# Nanobody design against a thiol-disulfide oxidoreductase

The target is a thiol-disulfide oxidoreductase from a Halobacteriovoraceae bacterium.

Target sequence: MKKGKILYDSYCKVCNLEIEHYKKIDENNFFEYVDIMGEGFEAKAYNLKTEQVHKYFHVINNENQILIGVDAFAYIWNQLDTFPILQRMYHNKIGNLILNLGYKFFVRFRKYLPRKKCDDNYCNI

Starting nanobody, numbered sequentially along the chain: QVQLVESGGGLVQAEGSLRLSCLVSGDLFSIGHVGWYRQAPGKQREFVARIRFLGPNLYADSVRGRFTISKDNSKKTLYLQMGSLQPEDTAVYYCRLISFLDYWGQGTQVTVSS

Structure prediction before any mutation:
Amino acid sequence: MKKGKILYDSYCKVCNLEIEHYKKIDENNFFEYVDIMGEGFEAKAYNLKTEQVHKYFHVINNENQILIGVDAFAYIWNQLDTFPILQRMYHNKIGNLILNLGYKFFVRFRKYLPRKKCDDNYCNI
Amino acid sequence: QVQLVESGGGLVQAEGSLRLSCLVSGDLFSIGHVGWYRQAPGKQREFVARIRFLGPNLYADSVRGRFTISKDNSKKTLYLQMGSLQPEDTAVYYCRLISFLDYWGQGTQVTVSS
């Protein structure tokens, strides 16, 4: 069984709430959950740059394709069958635009979200 | 406030059938992930079945083909129809609602005698 991979930031408290929700409903372990803040994480093992993996949300699907941003979220929502209104929005042309604009806004302003305090130089991103 | 109340448990002979019900109070029933879990004595709680929003309902391999999950949104009630019951199905069965928060019922005992 090929597992999808969710690359997530464990220091983002809001993001962790979402990831914990996915873990609870992923009863058949469809995804591997990869902490980009974890000791031993190397972005190049996934053919990604460190700056990119910290800036945007990434998912690697079960065909080893890299999905970014809203496309990554939509893949998760479809596989775990969660957030059906957001799934419908993703497949609607106007709704998809709204989701992508919302995601760009989130990326721009995420620095105001609660974060876990960092105790070493690795967290200078 | 969300409350989950299981009922329908009891003692049944092997190969018998039993229907569990879970009444969910509150407005989260239609938008939460609702399902059944079970815990046998001395074992960890395990997944049994879950209603899905868009796809087919999800079942653990150990119960696939024998158990059927369903719900009635108007009655805010989750059901588990259990058929071909075996002694290994003996456990406390829990109803669970997963939304932003995680809600559990208090459980109903199912005992399958040989």

Every structure here, and every gain, loss or tie, is a computational estimate rather than a measurement.

## 1. L54I

We begin in the nanobody's CDR2 loop with L54I. The original leucine hydrogen-bonds through its backbone to D81, in a loop of the target.

With L54I applied, binding is presumably reduced, so the starting design remains our baseline. The variant has no reliable docked structure. Isoleucine branches closer to the backbone than leucine, which may disturb the loop's shape.

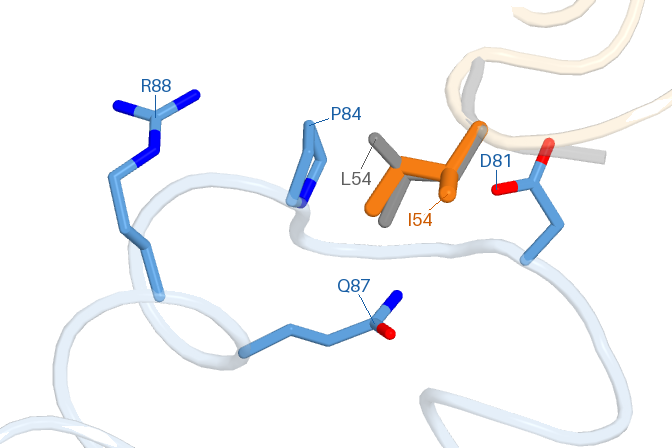
L54I near target D81, P84, Q87 and R88, with the old side chain gray, the new one orange and target residues blue. These views use one predicted model apiece and draw its polar contacts as dashes; some don't hold up in repeat predictions, and the text doesn't count them.

## 2. F53L and I98F

Next door, F53 makes a backbone hydrogen bond to target D81 and rests against D81 and P84. In CDR3, I98 lies against the target's helical K24 and I25. We try F53L with I98F.

If this pair goes ahead, the baseline is expected to be the better binder. The model cannot place the variant with confidence, and we cannot separate the two changes.

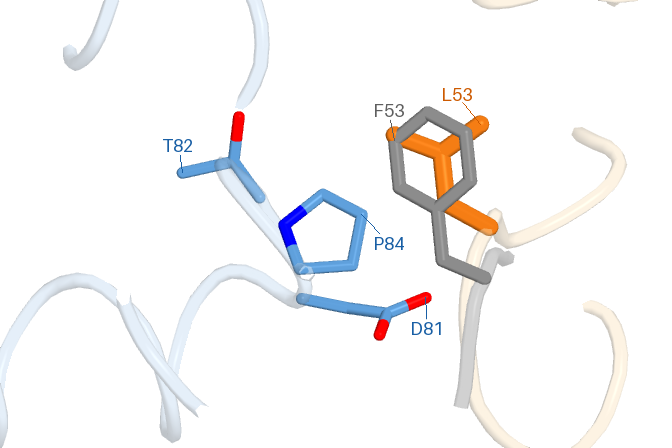
F53L near target D81, T82 and P84.

## 3. F53K

Now take F53K alone, putting a flexible, positive side chain where the ring meets target D81 and P84.

Built from the baseline, this variant is predicted to be the weaker binder. No dependable binding geometry emerges. You might expect lysine to suit the acidic D81, but the ring's flat surface may matter more.

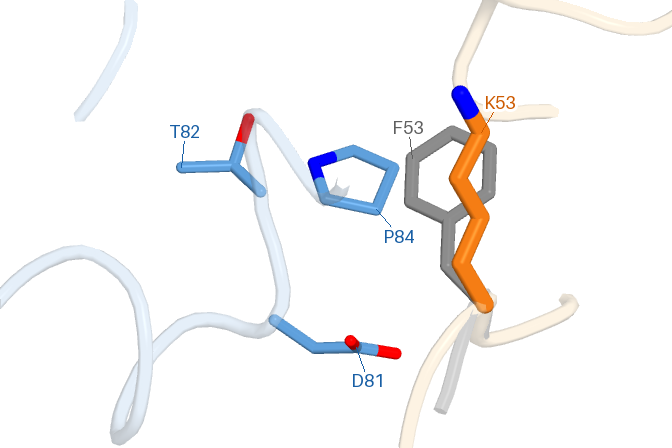
F53K laid onto the earlier design's pose, beside target D81, T82 and P84.

## 4. P56E

Further along CDR2, P56 has no lasting contact with the target. P56E swaps this rigid residue for an acidic one.

For binding, it is probably a wash, and we keep the baseline. The glutamate finds no steady partner either, which likely explains the indifference.

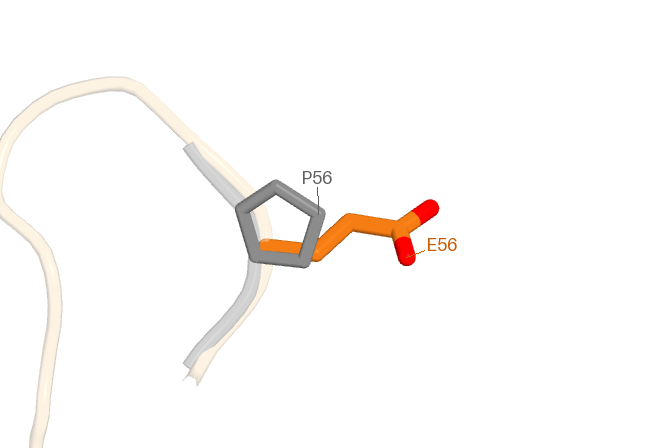
P56E, with no target residue close enough to draw.

## 5. L54N and I98T

Here two hydrophobic residues turn polar. L54N alters the residue whose backbone bonds to target D81, and I98T the one lying against target K24 and I25.

This variant looks like a worse binder than the baseline in the prediction. Its placement is uncertain. Losing nonpolar surface could be the cost, but either change might be responsible.

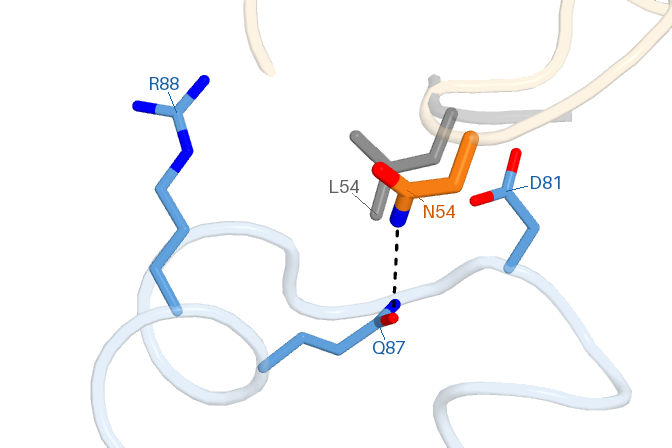
L54N near target D81, Q87 and R88.

## 6. R52G and L54F

Nanobody R52 leans on target D81 and forms a salt bridge with it, while L54 offers D81 its backbone hydrogen bond. We combine R52G with L54F.

With both applied, binding is presumably enhanced, and this becomes our baseline. G52 only grazes D81. F54 keeps the backbone bond and lays its ring against P84, Q87 and R88 on a target helix. Elsewhere, nanobody R50 gains contact with target I25, and I98 loses target K24.

A ring can cover proline and the carbon stretches of polar side chains, and glycine may give the loop room to settle. This comparison cannot divide the credit, but notice that the salt bridge is dispensable.

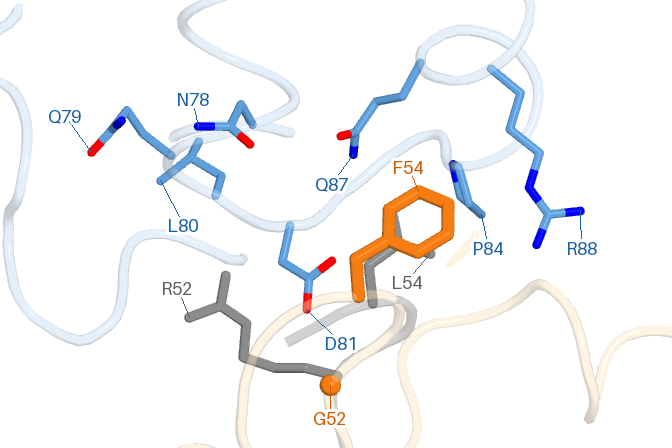
R52G and L54F near target N78, Q79, L80, D81, P84, Q87 and R88.

## 7. G55Q

In this baseline, G55 hydrogen-bonds to target D81 through its backbone. G55Q gives it a polar side chain.

If G55Q goes ahead, the baseline is predicted to be outperformed, so we carry it forward. Q55 preserves that bond, settles against D81 and hydrogen-bonds to the backbone of target N78. Glutamine's reach and amide tip probably let it use a partner that glycine cannot.

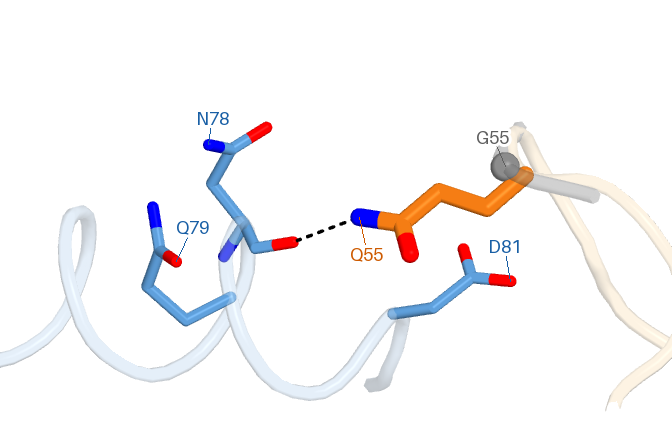
G55Q near target N78, Q79 and D81.

## 8. F54Y and L58R

F54Y adds a hydroxyl to the ring lying on target P84, Q87 and R88. L58R puts a charge on a CDR2 residue that touches target E27.

The resulting variant is the weaker binder by prediction, and the baseline stays. Y54 gains hydrogen bonds to target R88 and the P84 backbone, but no longer packs against R88. R58 forms a salt bridge with target E27, bonds to the Q79 backbone and touches L80.

Meanwhile, the nanobody's framework Y37 loses E27, and its R50 trades contact with I25 for a bond to the L80 backbone. The new polar contacts may not repay those they displace, though neither change is isolated.

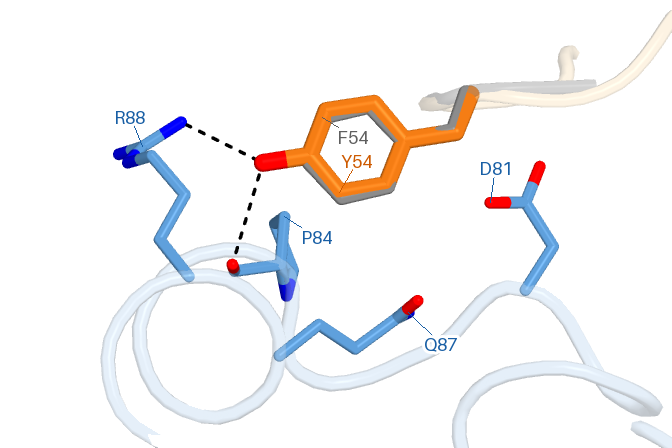
F54Y near target D81, P84, Q87 and R88.

## 9. G52R

What about restoring the original arginine? G52R replaces the glycine that just brushes target D81.

This is a probable impairment to binding, so glycine stays. R52 touches D81 without recovering its salt bridge, and nanobody D102 loses its own salt bridge to target K24. Alongside F54 and Q55, arginine seems to bring bulk without a compensating charge pair.

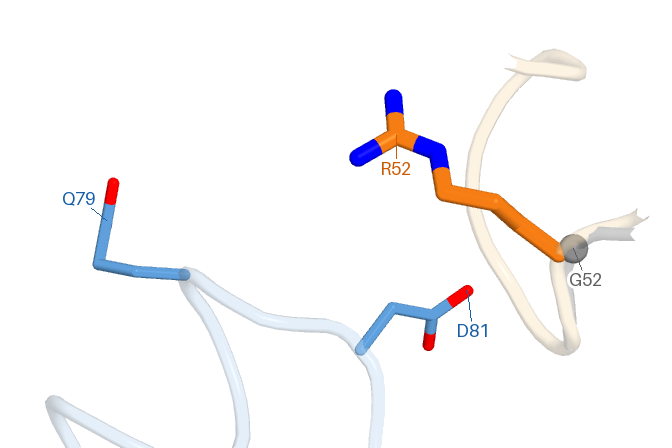
G52R near target Q79 and D81.

## 10. F53G

Back at position 53, F53G removes the side chain that covers target D81 and P84.

In the model, this variant looks like a far worse binder than the baseline. It has no trustworthy docked arrangement. Glycine both deletes the packing surface and loosens the backbone, and either could hurt.

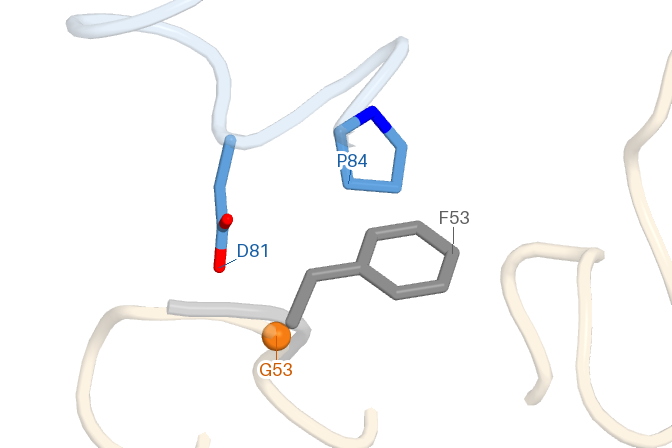
F53G near target D81 and P84.

## 11. F53T

F53T offers the same target patch, D81 and P84, a small, branched side chain with a hydroxyl.

With F53T applied, binding is presumably much reduced. T53 keeps the backbone bond to D81 but loses the packing. The nanobody's H33, in CDR1, leaves target T82 to bond with E27, and its Y37 stops packing against E27. Nanobody Q55 and L58 make new contacts with target N78 and N28, apparently too little to compensate. The ring may help hold the wider interface in position.

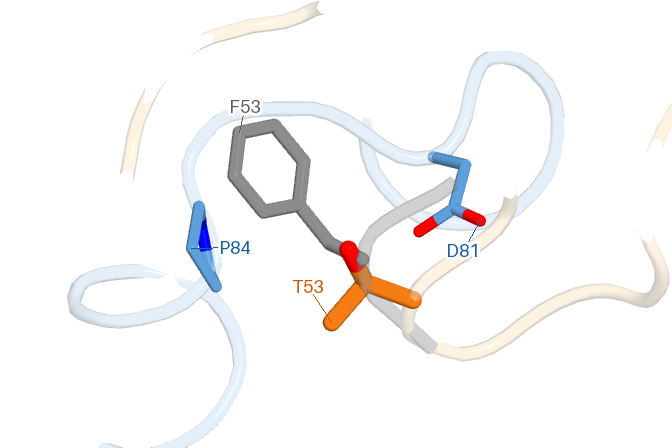
F53T near target D81 and P84.

## 12. F53R

F53R replaces the ring on target D81 and P84 with a long side chain ending in a flat, charged group.

If it goes ahead, the baseline is expected to be the better binder by far. The model settles on no convincing complex. As with lysine, positive charge seems a poor substitute for the ring.

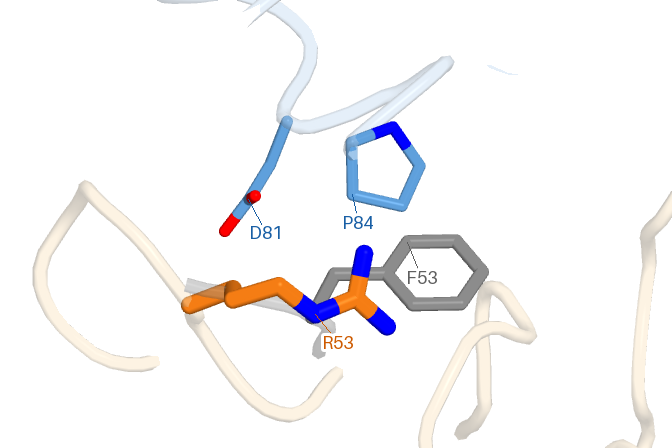
F53R near target D81 and P84.

## 13. F53L

Now we try F53L by itself, keeping a hydrophobic residue where phenylalanine meets target D81 and P84.

Against the baseline it comes from, this variant is predicted to be much the weaker binder. L53 retains the backbone bond and the P84 contact but stops packing against D81. Nanobody L58 also loses target E27, and D102 loses its salt bridge to target K24. So hydrophobicity alone seems insufficient, and the ring's breadth probably matters.

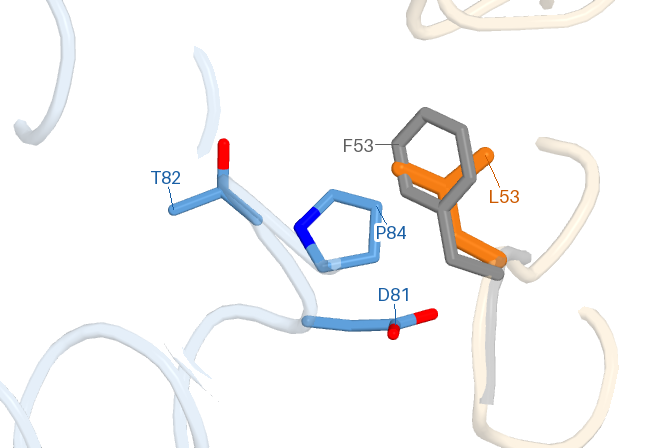
F53L near target D81, T82 and P84.

## 14. F53I and Q55S

F53I replaces the ring on target D81 and P84. Q55S shortens the residue that rests on D81 and reaches the target's N78 backbone.

The pair is a probable impairment to binding, and a large one. We get no reliable structure to inspect. Losing the ring could suffice, judging by earlier variants, so serine's share is unknown.

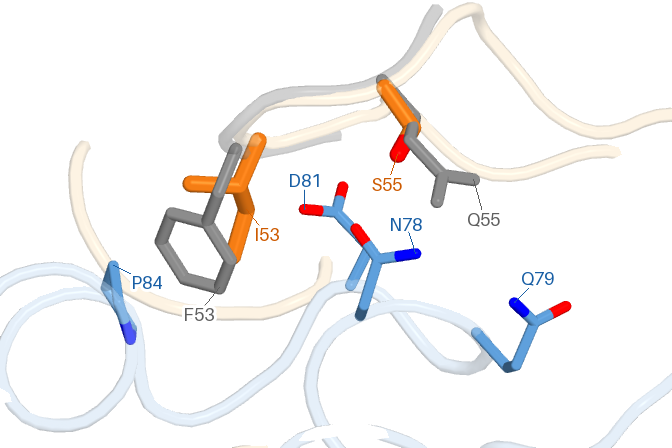
F53I and Q55S near target N78, Q79, D81 and P84.

## 15. R50Y and L58E

In CDR2, R50 forms a salt bridge with target E27, touches I25 and hydrogen-bonds to the I25 backbone. L58 also lies against E27. We try R50Y with L58E.

This variant looks like a far worse binder than the baseline in the calculation. Its docking is unresolved. Removing a positive charge and adding a negative one beside E27 plausibly turns attraction into repulsion, though we cannot apportion the loss.

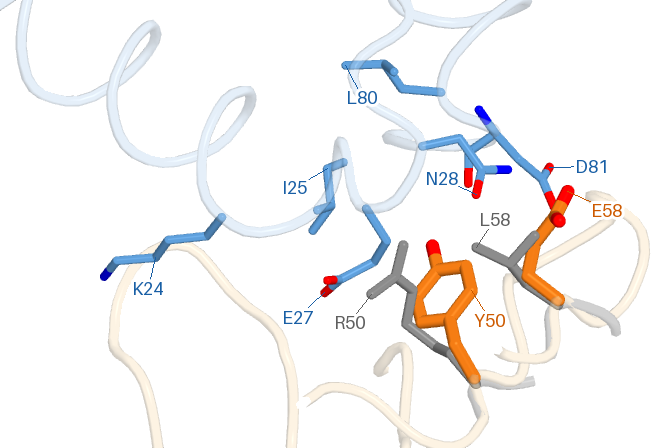
R50Y and L58E laid onto the earlier design's pose, near target K24, I25, E27, N28, L80 and D81.

## 16. I98F and S99F

Over in CDR3, I98 contacts target K24 and I25, while S99 only skims target H21. I98F and S99F make both aromatic.

With the pair applied, binding is presumably reduced, and we keep the baseline. F98 touches H21 as well as K24 and I25, while F99 finds no stable contact. Nanobody R96 gains a salt bridge to target E27 and a bond to the K24 backbone, and nanobody F100 meets target F83. These added contacts do not explain the decline.

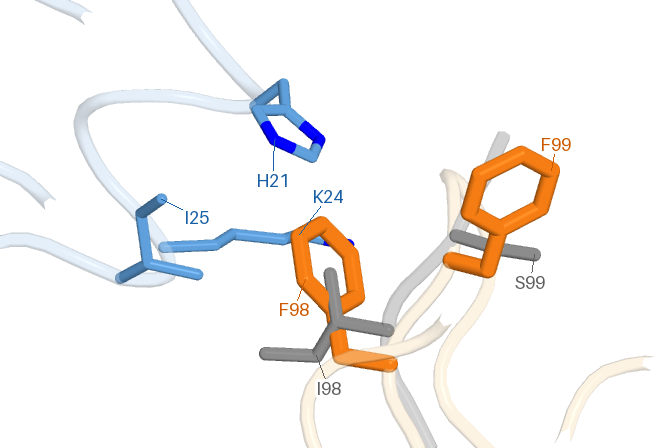
I98F and S99F near target H21, K24 and I25.

## 17. S99F

Now take S99F alone, replacing the serine at the edge of target H21 and leaving I98 in place.

If S99F goes ahead, the baseline is expected to be outperformed, so we adopt it. F99 itself only brushes target H21 and F83. But its neighbor F100 now lies against H21 and makes backbone hydrogen bonds to target H21 and K24, while D102 gives up its salt bridge to K24.

The benefit is probably indirect, through repositioning of CDR3. It also points to I98F as the liability in the previous pair.

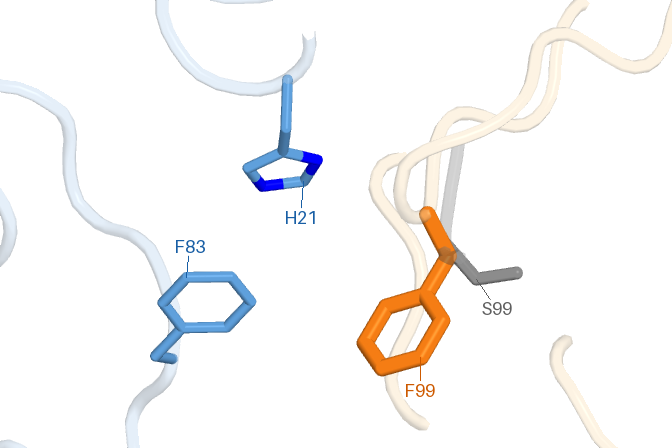
S99F near target H21 and F83.

## What this target wants

The best design carries R52G, L54F, G55Q and S99F, and is predicted to bind far better than the start, with a confidently modelled interface.

Final sequence: QVQLVESGGGLVQAEGSLRLSCLVSGDLFSIGHVGWYRQAPGKQREFVARIGFFQPNLYADSVRGRFTISKDNSKKTLYLQMGSLQPEDTAVYYCRLIFFLDYWGQGTQVTVSS

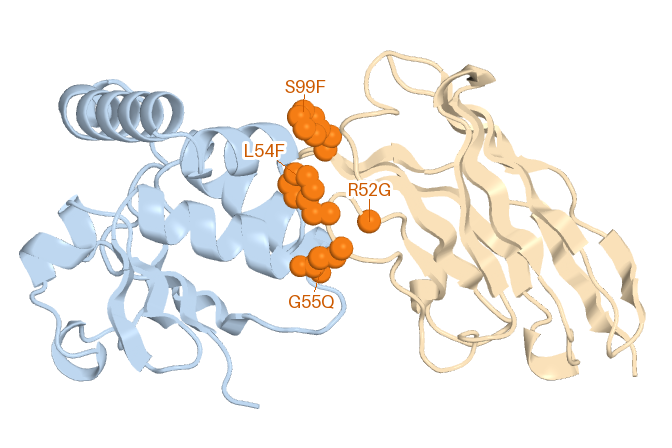
The final complex, with the target pale blue, the nanobody pale orange and side chains that differ from the start as orange spheres.

The predictions favor a CDR2 whose backbone at positions 53 to 55 hydrogen-bonds to target D81. Phenylalanine at 53 is the clearest preference, since every replacement tried fares worse. Around it, they favor glycine at 52, phenylalanine at 54 against target P84, Q87 and R88, and glutamine at 55 reaching target N78.

Around target E27, the favored design keeps the nanobody's positive R50, aromatic Y37 and F47, and nonpolar L58, while its H33 holds target I25 and T82. In CDR3, the predictions favor isoleucine at 98 against target K24 and I25, and phenylalanine at 99, which seems to help F100 cover target L17, E18, H21 and F83.

They argue against losing the ring at 53, enlarging 98 to phenylalanine and, less firmly, charging 58. Above all, an extra salt bridge or hydrogen bond does not guarantee better predicted binding here if the surrounding fit suffers.